Changing a nanobody against methionine--tRNA ligase

Target, methionine--tRNA ligase from candidate-phyla bacteria (possibly a single domain): MKPLITYDDFAKLDIRVGTVINCEEKEGSEKLLRLTVDFGEHGMRNILSGIKKWYKPSDLIGKQFVFVFNLAPRKMMGEESEGMILAAEGKKPQPLKPKSKVPPGAPIL

Starting nanobody, numbered sequentially along its chain: QVQLVESGGGLVQAEGSLRLSCLVSGDTSNLLVIGWYRQAPGKQREFVARIYKDGTTSYADSVRGRFTISKDNSKKTLYLQMGSLQPEDTAVYYCRLFAKGSYWGQGTQVTVSS

The two are predicted to dock like this:
Amino acid sequence: MKPLITYDDFAKLDIRVGTVINCEEKEGSEKLLRLTVDFGEHGMRNILSGIKKWYKPSDLIGKQFVFVFNLAPRKMMGEESEGMILAAEGKKPQPLKPKSKVPPGAPIL
Amino acid sequence: QVQLVESGGGLVQAEGSLRLSCLVSGDTSNLLVIGWYRQAPGKQREFVARIYKDGTTSYADSVRGRFTISKDNSKKTLYLQMGSLQPEDTAVYYCRLFAKGSYWGQGTQVTVSS
């Protein structure tokens, strides 16, 4: 079990809804999908996610999901990833979605 | 496979104007969107403006009304016309293209003096 945090610790996270406007399989990867994600007035991001085993591009394109927006960029197979999709852990990871459509870039509080 | 080269940065006084250019070369057949991002000293890179393949544009709140993005397809050049510049607009400005993945230019410095 993770230690307790303060509200100020939680407030350091910038979590936002993004719309996946394009999705492709990462070349040479068995694990990675490349997401082109629209965050509205905060621009677009290139985000890599290890969910290829369970999802194909058509499952994600045009849909909204929840992302960590202020995760430091990191390289994954030589390509920069600028955030992270949030998913419920299980037999098949379940990317989190807003209940109904919201503006791209909407913050999560 | 895609190269982006920015130019047009420099030193300008507050309330002044600059026009940035981004020359695009290479294969752009899968272009989704191209735009401008900026990074001020000690800050994260942030979105400024974008133009989609169909010509629609979008701007960050901080620049809306002052900056105009445009493109000239015959010259393969993206532009950012920056007006009413303020010291807080001081940053390295980057061109960014989304296609299969994304590409960054090397950046051009804009410095706005008071």

All structures and binding outcomes here are computed predictions, and none has been measured.

1. What is the expected affinity change for the R50L/R96V candidate? Result: a large decrease. In the starting binder, R50 (CDR2) and R96 (CDR3) form salt bridges with target D38 and E82, and hydrogen bonds to the backbone of G40 and M44, respectively. Hydrophobic replacements can do neither, which may explain why no reliable pose emerges. The starting design remains the parent sequence, the best so far.

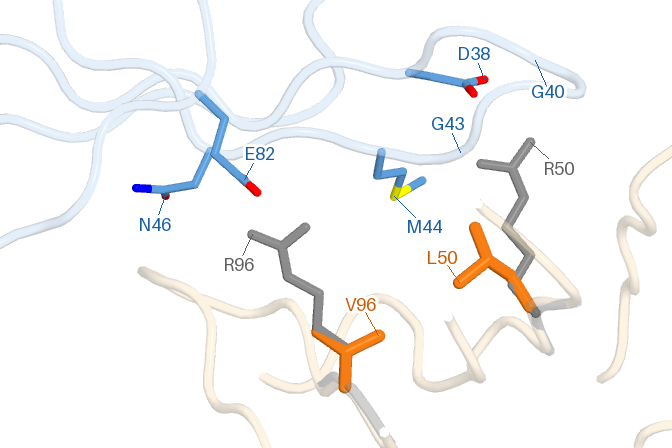
R50L/R96V laid onto the parent's pose, with old side chains gray, new ones orange, and target residues, including D38 and E82, blue. Throughout, dashed lines are the polar contacts of just the one model drawn; the text counts only contacts that most of the models share.

2. Would the binder bind better or worse after L32R/F98D/S102R? Result: far worse, the prediction says. Binder L32 (CDR1) rests on target N22, F98 (CDR3) covers T36, M44 and R45, and S102 (CDR3) grazes N46. The candidate cannot be placed with confidence. Charging two hydrophobic contacts is a plausible cause, but no change is isolated.

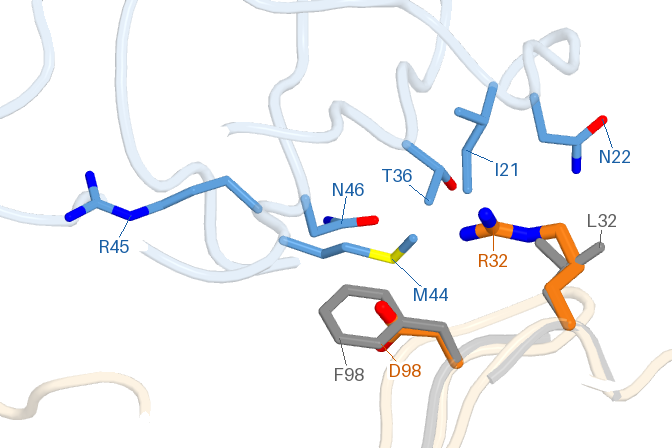
F98D and L32R laid onto the parent's pose, near target N22, T36, M44 and R45.

3. Would S58A/G101R be considered affinity-maturing? Result: yes, predicted affinity rises. Binder position 58 (CDR2) makes no stable contact either way. In CDR3, R101 lies against target R34, which glycine only brushed. Binder F98 now reaches target N46, and the backbones of K100 and S102 hydrogen-bond to R34 and N46, respectively. A better-seated loop is the likely explanation, though neither change is tested alone. Both enter the parent sequence.

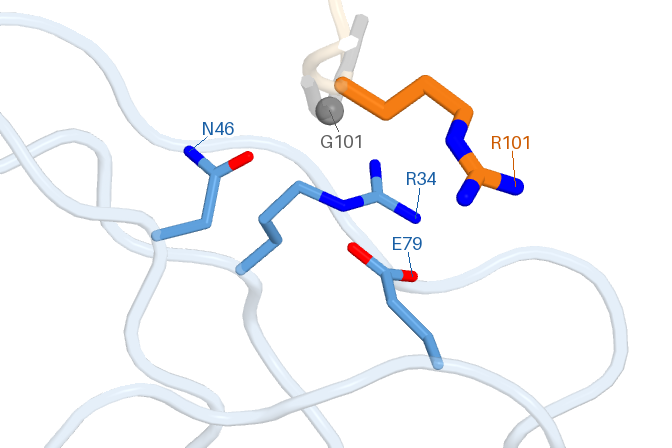
G101R with target R34, N46 and E79.

4. What is the expected affinity change for Y52F? Result: an increase. The binder's CDR2 tyrosine scarcely meets target D38 and M44, whereas phenylalanine packs against M44. Removing the hydroxyl may let the ring settle on the hydrophobic methionine. Binder framework R64 also gains packing and a salt bridge with target E41, while R50 loses its hydrogen bond to G40. F52 is kept.

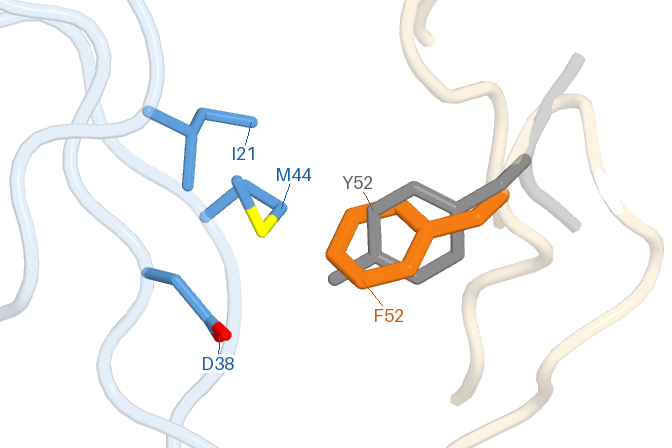
Y52F with target I21, D38 and M44.

5. Would the binder bind better or worse after L32Y/A99V? Result: much worse, by prediction. Binder Y32 packs against and hydrogen-bonds to target N22 and T36, while position 99 (CDR3) stays at the fringe. But three packing contacts disappear: binder V33 with target M44, R64 with E41, and F98 with R45. The added bulk may shift the binder, costing more than the new bonds return.

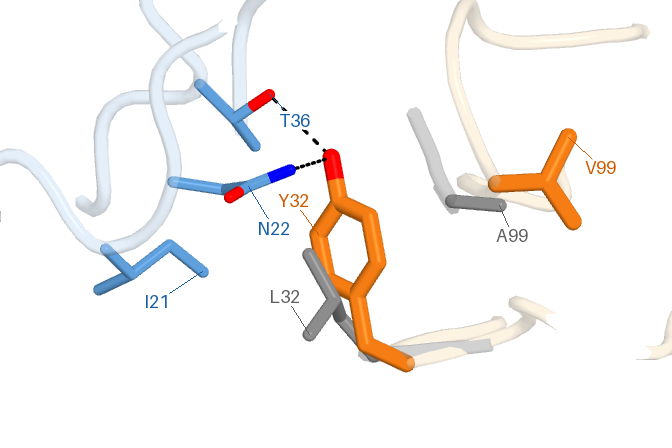
L32Y/A99V with target I21, N22 and T36.

6. Would A58I/R96I count as affinity-maturing? Result: no, it sharply erodes predicted affinity, leaving no dependable pose. Binder A58 only skims target G40, while R96 pairs with E82. Losing that charge pair is the likelier cause, although the larger residue at 58 may contribute.

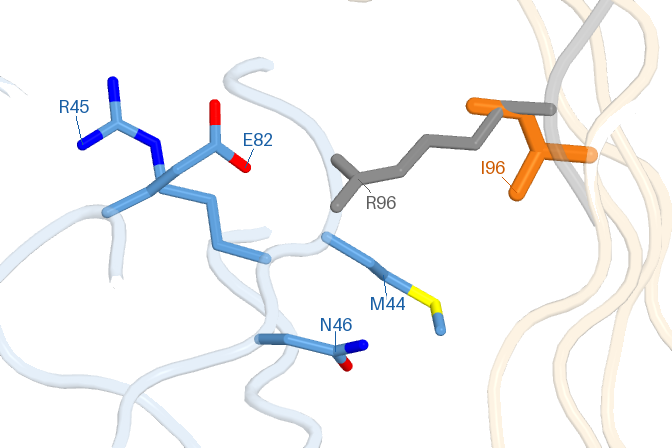
R96I with target M44, R45, N46 and E82.

7. What affinity change is expected for N30S/F52K? Result: none to speak of. Binder position 30 (CDR1) has no lasting target contact with either residue. Position 52 trades packing on target M44 for a salt bridge with D38, apparently an even exchange. The parent sequence stands.

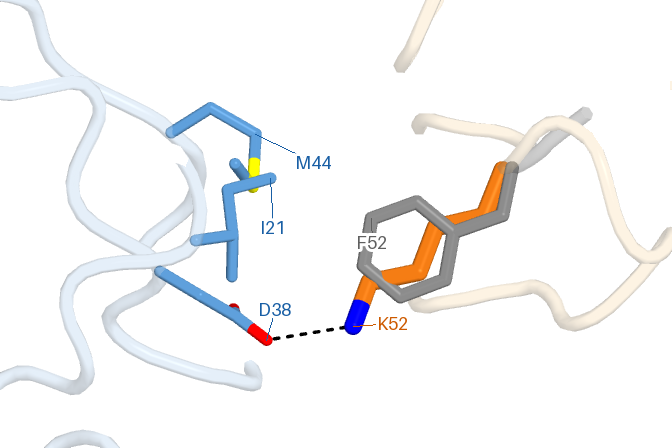
F52K with target I21, D38 and M44.

8. Would binding be better or worse after F52R/R96F/S102R? Result: far worse in the model, with no settled binding position. In the parent sequence, F52 contacts target M44, R96 pairs with E82, and S102 hydrogen-bonds to N46 through both backbone and side chain. Since lysine is tolerated at 52, suspicion falls more on the two CDR3 changes.

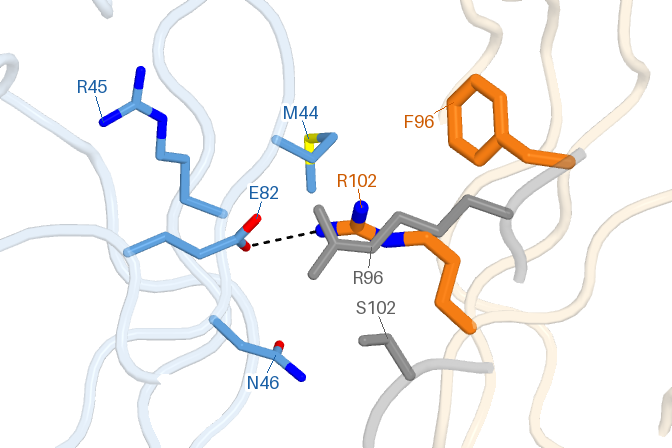
S102R and R96F with target M44, R45, N46 and E82.

9. Would F52K alone be an affinity-maturing change? Result: no, predicted affinity stays flat. Binder K52 again pairs with target D38 in place of the ring's contact with M44. With a hydrophobic and an acidic target residue both in reach, this position seems able to use either. The parent sequence retains F52.

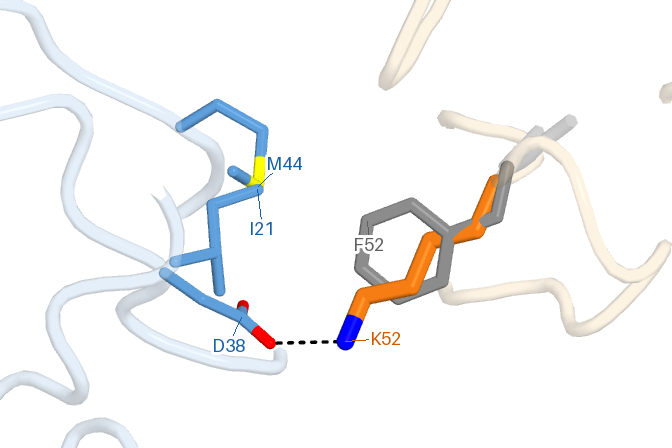
F52K with target D38, M44 and I21.

10. What is the expected affinity change for L32I/V33A/T56D? Result: an increase. In the binder's CDR1, I32 keeps the contact with target N22 and adds hydrophobic I21, while the smaller A33 still meets M44. Binder position 56 (CDR2) has no steady partner before or after, and R64 stops packing against target E41. A closer CDR1 fit may be responsible, but credit cannot be divided. All three changes are carried forward.

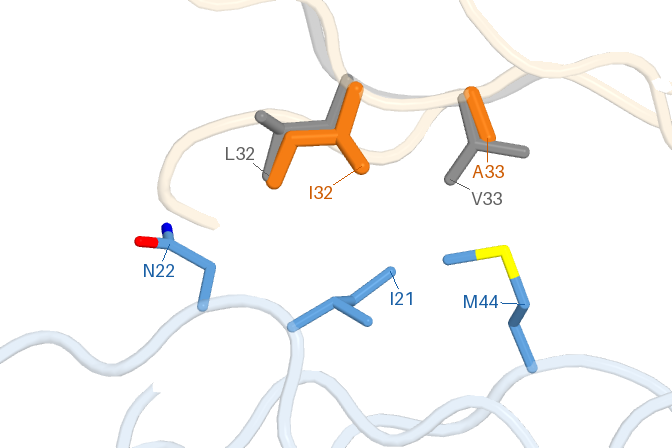
L32I and V33A with target I21, N22 and M44.

11. Would the binder bind better or worse after S102F? Result: worse, the model suggests. Binder F102 leans on target N46 but loses both of serine's hydrogen bonds to it, and F98 loses its own N46 contact. That amide appears better served by a small polar neighbor than a bulky ring.

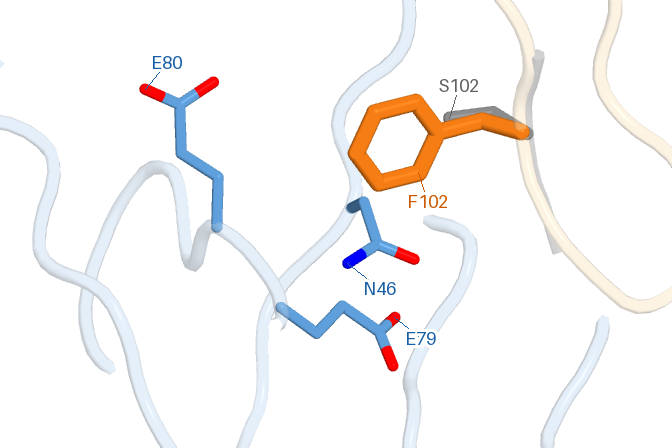
S102F with target N46, E79 and E80.

12. Would I32L/A33G/R96H be considered affinity-maturing? Result: no, predicted affinity falls steeply, and the pose becomes uncertain. Binder I32 and A33 supply packing on target I21, N22 and M44, and R96 pairs with E82. Leucine served at 32 earlier, but glycine has no side chain to pack, and histidine is shorter than arginine and usually neutral. Either loss could matter.

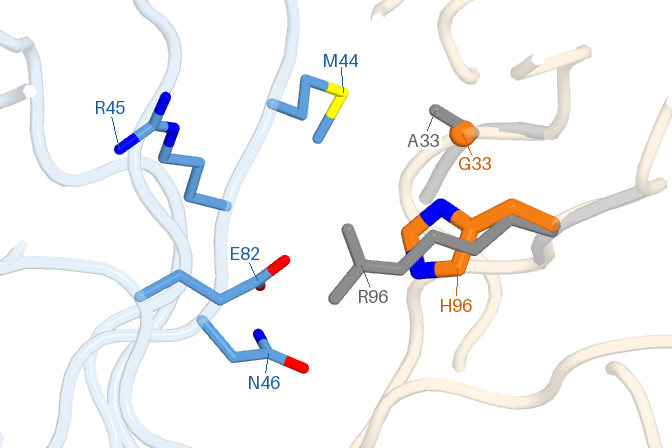
R96H and A33G laid onto the parent's pose, near target M44 and E82.

13. What affinity change is expected for A33F/A58P/F98W? Result: a large decrease, with no convincing complex. Binder A33 and F98 both touch target M44, and F98 also spans T36, R45 and N46. Enlarging both may crowd this patch, while proline at 58, near target G40, could distort the binder's backbone.

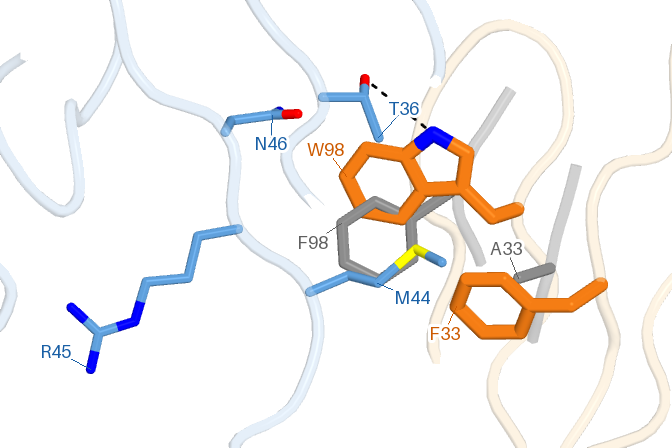
F98W and A33F with target T36, M44, R45 and N46.

14. Would binding be better or worse after N30S alone? Result: neither, it is predicted to be similar. Neither residue at binder position 30 engages the target steadily. Binder R64 regains packing against target E41 without evident benefit, and the parent sequence is unchanged.

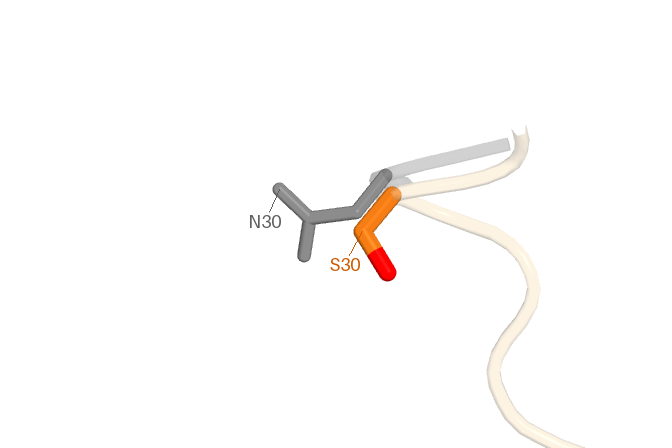
N30S, with no target residue close enough to draw.

15. Would F98L be an affinity-maturing change? Result: no, it severely erodes predicted affinity. This single change leaves the model without a trustworthy pose. Leucine is still hydrophobic, so binder position 98 probably needs phenylalanine's broad, flat shape to cover target T36, M44, R45 and N46.

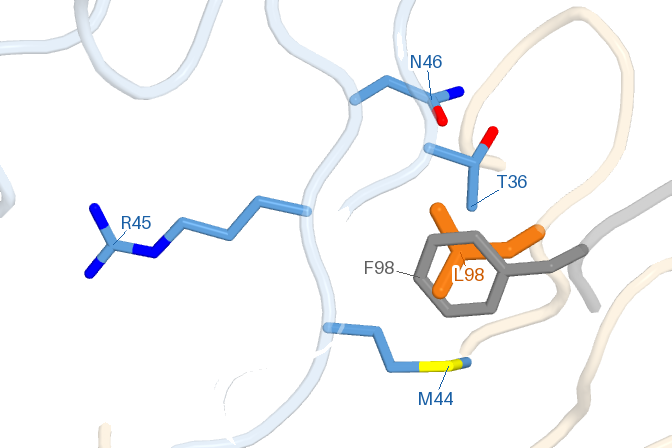
F98L with target T36, M44, R45 and N46.

16. What is the expected affinity change for I32N/Y59F/A99V? Result: a large decrease. Binder N32 holds target N22 but loses I21. Positions 59 (CDR2) and 99 remain marginal, beside target E41 and N22, while binder F52 gains contact with D38. These modest shifts do not fully explain the drop. A99V also appears in candidate 5, making it a suspect, though it is never tested alone.

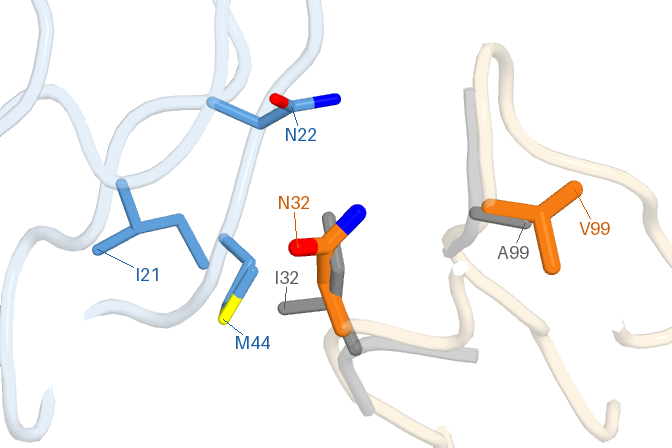
I32N and A99V with target I21, N22 and M44.

The best design is candidate 10, carrying L32I/V33A/Y52F/T56D/S58A/G101R. It has a confidently modelled interface and is predicted to bind far better than the start.

Final nanobody: QVQLVESGGGLVQAEGSLRLSCLVSGDTSNLIAIGWYRQAPGKQREFVARIFKDGDTAYADSVRGRFTISKDNSKKTLYLQMGSLQPEDTAVYYCRLFAKRSYWGQGTQVTVSS

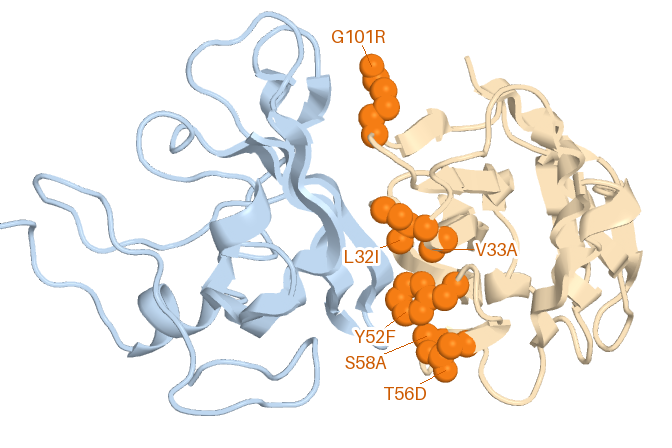
The final complex, with the target pale blue, the binder pale orange, and side chains that differ from the start as orange spheres.

What does this target want? The predictions favor covering its strand surface around M44. Binder F98 has the clearest support, with A33, R50 and F52 also packing against that methionine and framework Y37 hydrogen-bonding to its backbone. Lysine does about as well at 52 by pairing with target D38. An aliphatic residue at binder 32, isoleucine in the best design, suits target I21 and N22, while framework F47 covers target E41, H42 and G43.

Around this patch, the models favor binder arginines at 96 and 64, facing target E82 and E41. They also favor a CDR3 held close, with K100 against target E24, its backbone bonded to R34, R101 alongside R34, and a small polar S102 bonded to N46.

The predictions argue most directly against leucine at binder 98 and phenylalanine at 102. Replacing R96, putting larger or polar residues at 32, glycine or phenylalanine at 33, and valine at 99 also look unfavorable, though each appears only alongside other changes.